User: A tyrosine in one of the target's loops lies against both CDR2 and CDR3 of this nanobody. The target is immunity protein 53 of a polymorphic toxin system, from Bacteroidota, possibly just one domain of it.

Target sequence: MKIFISPLAKPDWAVDKDVFIEALRTNWKEVIINKIEDESRKYSFTWSITQNDKDVLEGKLDKDGSTFVLESEDYLLLYKCSLYCREFMPSTAHIIFYDENYSFNLELNDKLSKKDFIDVL

Starting nanobody: QVQLQESGGGLVQAGGSLRLSCAASGNTISTYAVGWYRQAPGKEREFVAGILGSSTYYADSVKGRFTISRDNAKNTVYLQMNSLKPEDTAVYYCAAVLLLEGLEYWGQGTQVTVSS

What does the site look like?

Expert: That tyrosine is target Y102, numbering sequentially along each chain. Binder L52, L99 and L100 rest against it. Binder S55 and Y57 meet the target strand running from N105 to E107, while the framework and CDR3 reach the target loop holding L8, A9 and K10. None of these binders has been made or tested, so structures and binding effects alike are predictions.

User: Is the predicted effect of Y58P with E104P on affinity positive, negative, or null?

Expert: Strongly negative. Binder E104, in CDR3, lies against target A9 and K10 and hydrogen-bonds to the K10 backbone, while Y58, in CDR2, only grazes target H94. The variant has no reliable modelled pose. Proline restricts the backbone and lacks an amide hydrogen, so either mutation could distort its surroundings. The starting design remains the reference.

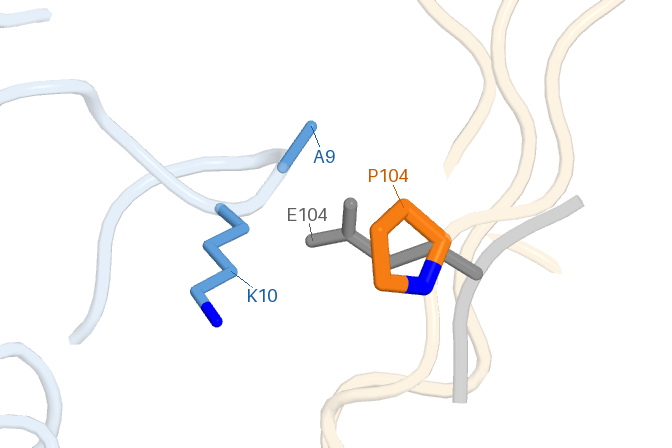
E104P beside target A9 and K10, with the old side chain gray, the new one orange and target residues blue. Throughout, dashed lines are the polar contacts of just the one model drawn; some don't hold up in repeat predictions, and the text doesn't count them.

User: Label the V97T variant as a predicted gain, loss, or neutral for binding.

Expert: Gain. Binder V97, in CDR3, sits against target A9, whereas threonine hydrogen-bonds to the backbone of target L8. It keeps valine's branched shape and adds a hydroxyl, which plausibly suits this accessible backbone. Binder Y37 and L100 lose hydrogen bonds to target A9 and K42, yet the variant comes out ahead and becomes the reference.

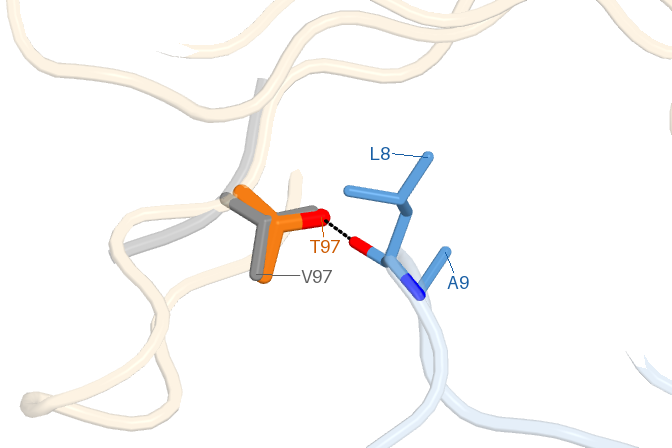
V97T with target L8 and A9.

User: Might the variant with L52M and L100A be expected to bind more poorly?

Expert: Yes, much poorer binding is expected. In CDR2, methionine keeps the contacts of binder L52 with target Y102 and N105 and adds target Y98. In CDR3, alanine still meets target F4 and Y102 but gives up target Y98 and E100. Thinner cover over this aromatic patch may be the cost, although the methionine could contribute. Neither is kept.

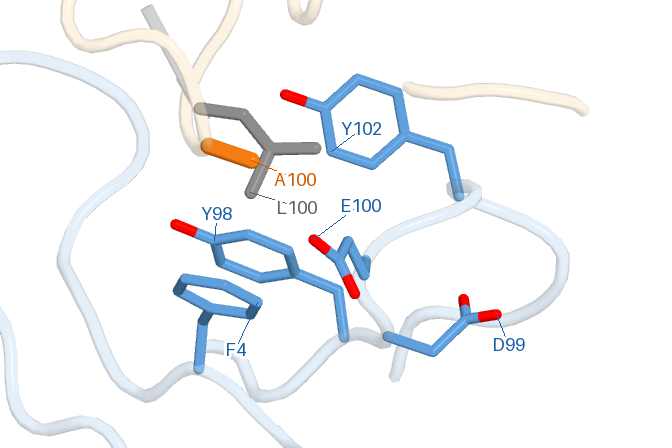
L100A among target F4, Y98, E100 and Y102.

User: Imagine a binder differing from the reference only by L52H. How would its affinity compare?

Expert: Far lower, by prediction, so the leucine stays. Binder L52 nestles against target Y102 and N105, with a backbone hydrogen bond to the latter. With histidine, no dependable complex emerges. A polar ring probably suits this sheltered spot less well than a hydrocarbon does.

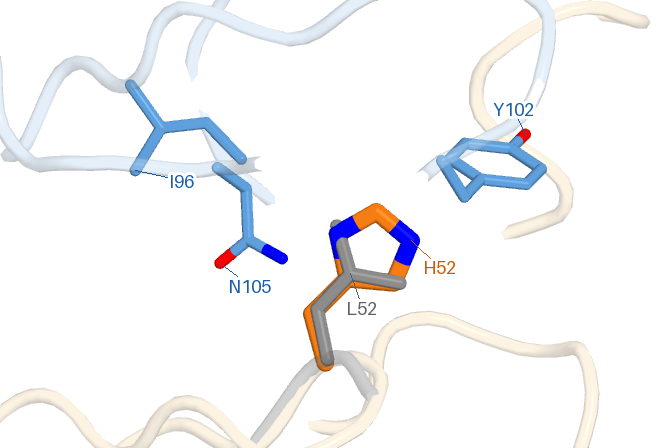
L52H near target I96, Y102 and N105.

User: Would L99P likely compromise the binder's hold on the target?

Expert: Yes, the prediction is that it would, severely. Binder L99 reaches from CDR3 to target L8, Y98 and Y102, and its backbone hydrogen-bonds to Y102. The proline variant cannot be placed with any certainty. It presumably loses that hydrophobic reach and may bend the loop too. The reference stands.

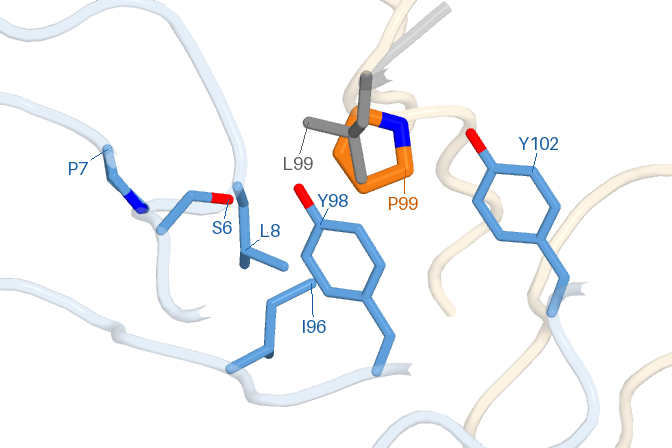
L99P facing target L8, Y98 and Y102.

User: Would the variant with A33V and L98N bind less well than the reference?

Expert: Yes, far less well in the model, and it is set aside. In CDR1, valine presses on target L8, which alanine only skims. Binder position 98, in CDR3, brushes target Y102 either way. Despite some new contacts nearby, binder T97 loses its hydrogen bond to L8, L99 loses L8, and Y37 loses target A9. The valine may crowd that loop, though this pair alone cannot establish it.

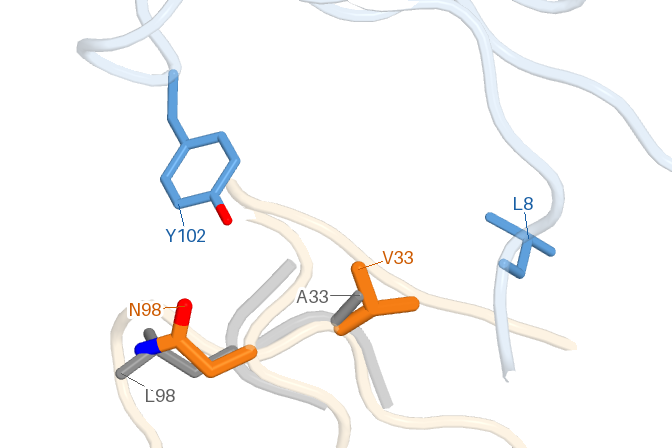
A33V and L98N with target L8 and Y102.

User: Is the computed effect of G53R with L98N positive, negative, or null?

Expert: Positive. Binder G53, in CDR2, has no lasting contact, but arginine lies against target Y102, where its long chain and flat, charged tip can complement an aromatic ring. Binder N98 still only brushes Y102, and L100 loses a backbone hydrogen bond to it. The arginine is the likelier source of the gain, though it is not tried alone. Both mutations enter the reference.

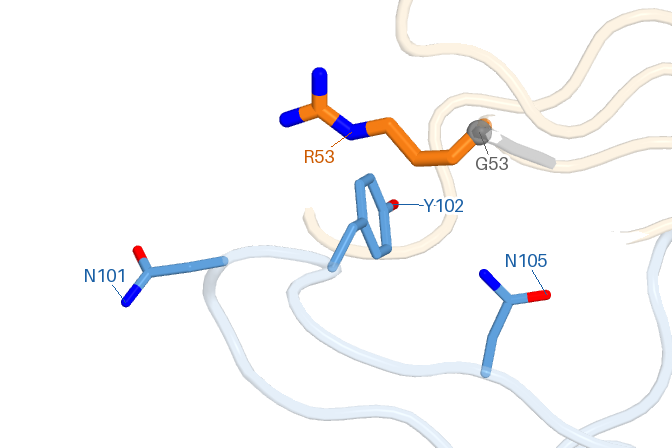
G53R near target N101, Y102 and N105.

User: How would you label Y57D with T97Y: gain, loss, or neutral?

Expert: A large predicted loss. Binder Y57 spreads across target I96, N105, L106 and E107, hydrogen-bonding to N105 and L106, while T97 bonds to the target L8 backbone. The variant finds no convincing pose. Aspartate would remove a broad ring and bring negative charge near E107, and tyrosine may be too large at 97. Either could be responsible, and neither is carried forward.

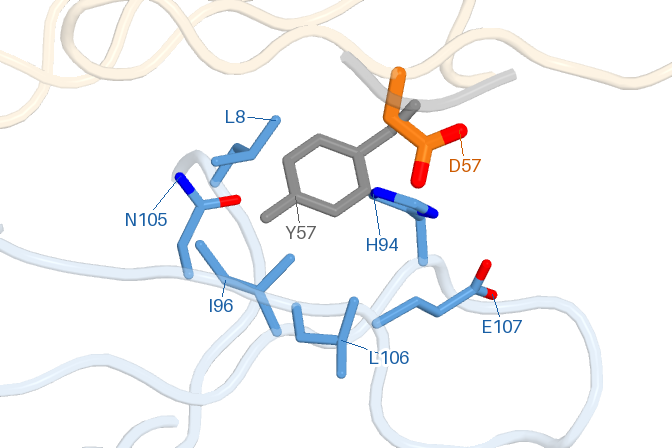
Y57D beside target I96, N105, L106 and E107.

User: Might L99G be expected to weaken binding?

Expert: Yes, the expected weakening is large. In the current reference, binder L99 bridges target L8 and Y98. Glycine has no side chain to do that, and the modelled docking becomes unreliable. Since both rigid proline and flexible glycine fare badly, the leucine side chain itself seems to matter. It stays.

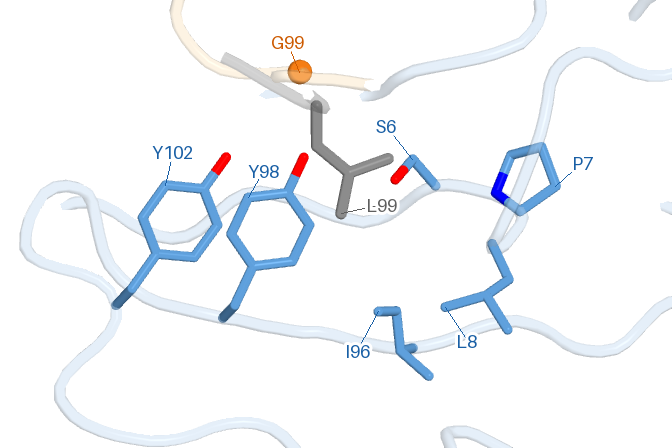
L99G opposite target L8 and Y98.

User: Suppose the reference acquires only G50N and L100F. How would affinity compare?

Expert: Predicted affinity is much lower. Binder G50, in CDR2, just reaches target L8, and L100 fits against target F4, E100 and Y102. No trustworthy arrangement is found for the variant. Both mutations add bulk, so crowding at either place is plausible, but their effects cannot be separated. The reference is unchanged.

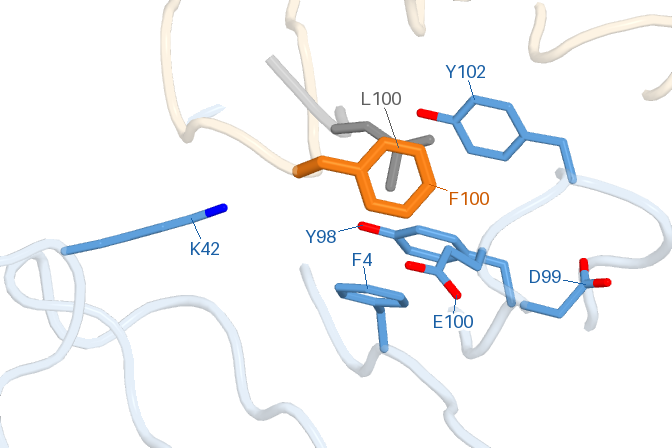
L100F among target F4, Y98, E100 and Y102.

User: Would R53F with E104W likely loosen the binder's grip?

Expert: Yes, drastically, according to the prediction. Binder R53 leans on target Y102, and E104 meets target A9 and K10. With two aromatics instead, the pose is too uncertain to read contacts from. Tryptophan may fit poorly by the K10 backbone, and phenylalanine may not replace what arginine offers. Both are dropped.

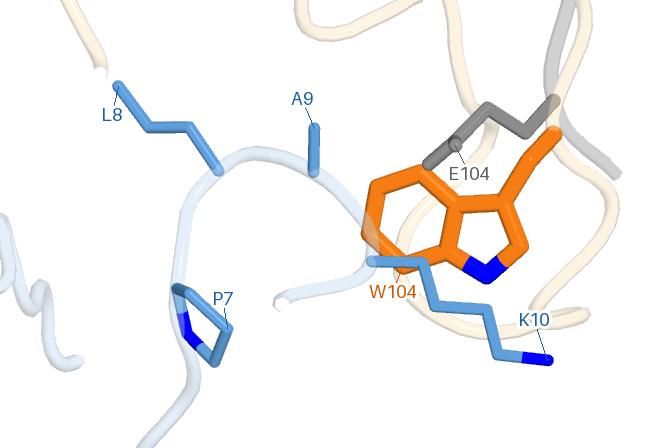
E104W alongside target P7, L8, A9 and K10.

User: Would the variant with L52F and L99D bind less well than the reference?

Expert: Yes, it is predicted to bind far less well and is not adopted. Binder L52 ordinarily covers target Y102 and N105, and L99 covers target L8 and Y98, but the variant settles into no credible complex. Aspartate would put a charge against a hydrophobic patch, making it the stronger suspect given the other results at 99.

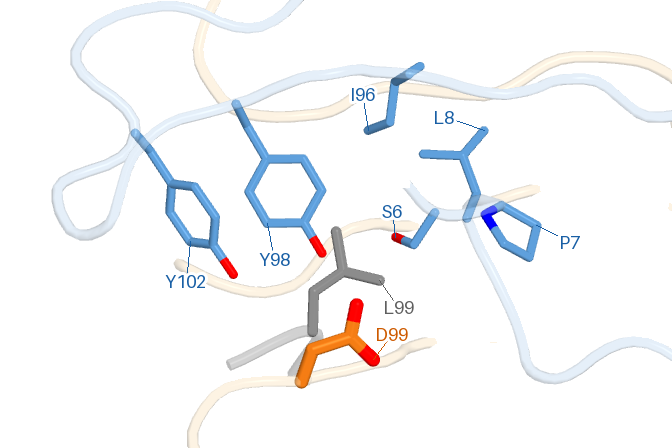
L99D near target L8 and Y98, with the variant laid onto the earlier design's pose.

User: Is the modelled effect of L52F with S55K positive, negative, or null?

Expert: Essentially null. Binder F52 retains the leucine's contacts and adds target I96 and Y98. In CDR2, K55 merely rests on target N105, giving up the serine's hydrogen bonds, while binder N98 and L100 gain hydrogen bonds to target Y102. These changes may offset one another. Phenylalanine can evidently fit at 52, which points further to L99D in the previous variant. The reference stays.

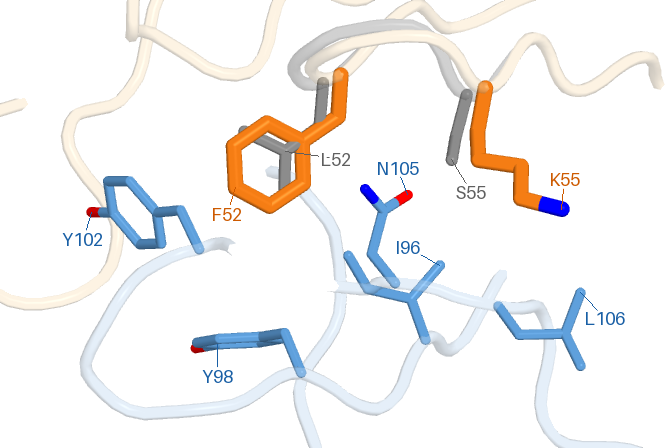
L52F and S55K with target I96, Y98, Y102, N105 and L106.

User: Label R53M with N98F as gain, loss, or neutral.

Expert: Loss is the prediction, so neither is kept. Binder M53 lies on target Y102 as arginine does, and F98, like asparagine, hardly meets it. The contacts therefore do not explain the decline. Losing arginine's charge or exposing a greasy ring at 98 might.

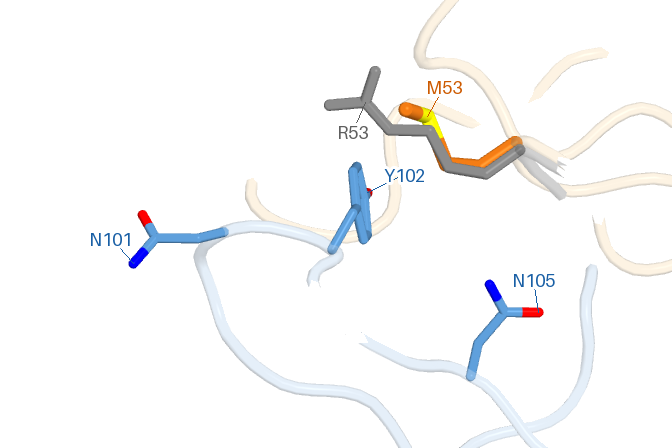
R53M near target N101, Y102 and N105.

User: Might the variant with A33V and L103T be expected to bind more poorly?

Expert: Yes, poorer binding is expected, and the reference holds. Binder position 103, in CDR3, makes no persistent contact with either side chain. V33 again pushes against target L8, and binder T97 again loses its hydrogen bond there, now resting on target A9, which binder E104 leaves. Seeing that bond vanish in both A33V variants suggests that valine disturbs the fit around L8.

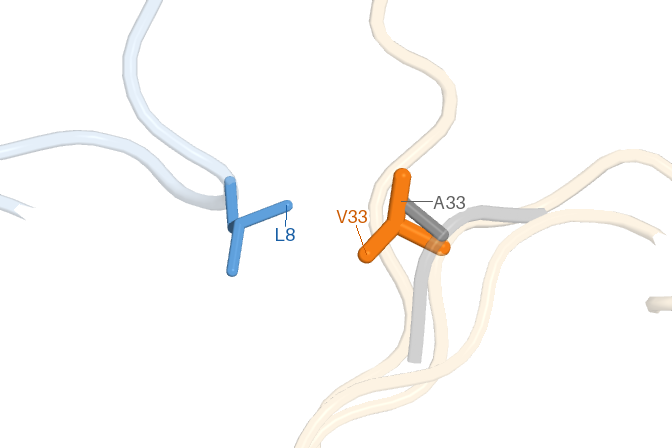
A33V next to target L8.

User: Picture the reference with just L99W and L100Y. How would its affinity compare?

Expert: Much lower, as computed. Binder L99 fits against target L8 and Y98, and L100 against target F4, E100 and Y102. With larger rings at both positions, no binding mode is well supported. The surface is rich in aromatics but may lack room for these. Both leucines stay.

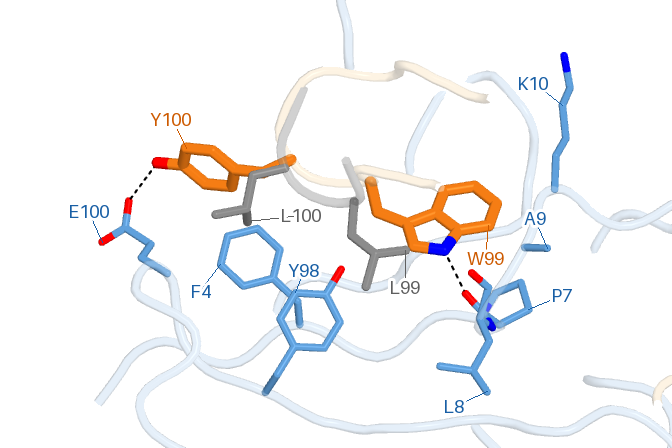
L99W and L100Y amid target F4, L8, Y98 and E100.

User: Would T31F with S55Q likely compromise the hold on the target?

Expert: Unlikely; the predicted hold stays about the same. Binder position 31, in CDR1, only skims target Y102 with either residue. Q55 lies against target N105 without the serine's hydrogen bonds. As with S55K, those bonds appear dispensable, though a companion mutation could be compensating in each case. The reference is retained.

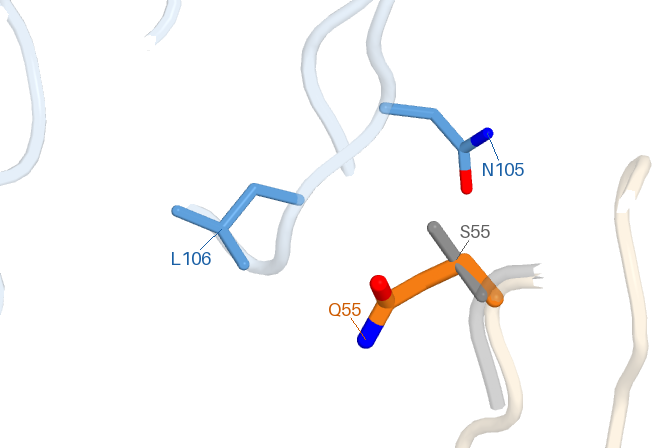
S55Q beside target N105 and L106.

User: Which design is best overall, and what does this target want?

Expert: The best carries V97T, G53R and L98N. It has a confidently modelled interface and is predicted to bind far better than the start.

Final nanobody: QVQLQESGGGLVQAGGSLRLSCAASGNTISTYAVGWYRQAPGKEREFVAGILRSSTYYADSVKGRFTISRDNAKNTVYLQMNSLKPEDTAVYYCAATNLLEGLEYWGQGTQVTVSS

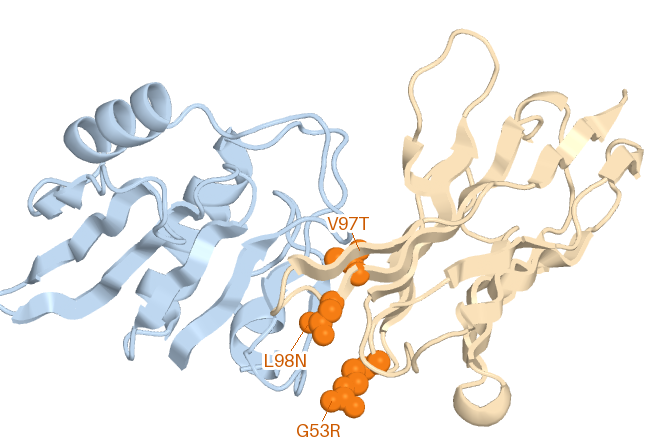
The whole final complex, with the target pale blue, the binder pale orange and side chains that differ from the start as orange spheres.

The predictions favor leucine at binder 99, bridging target L8 and Y98, and threonine at binder 97, hydrogen-bonding to the L8 backbone. Around target Y102, they favor a hydrophobic residue at binder 52, leucine or possibly phenylalanine, along with arginine at 53 and leucine at 100. Binder Y57 on the target's N105 strand and E104 by target K10 also look worth keeping. The evidence for 53, 57, 100 and 104 comes only from paired mutations, so it is less certain.

Binder positions 31 and 55 appear tolerant. The predictions argue against histidine at 52 and against proline or glycine at 99. More tentatively, they disfavor charge at 99, large rings at 99 and 100, and extra bulk at 33 or 50, where the binder already lies close to target L8.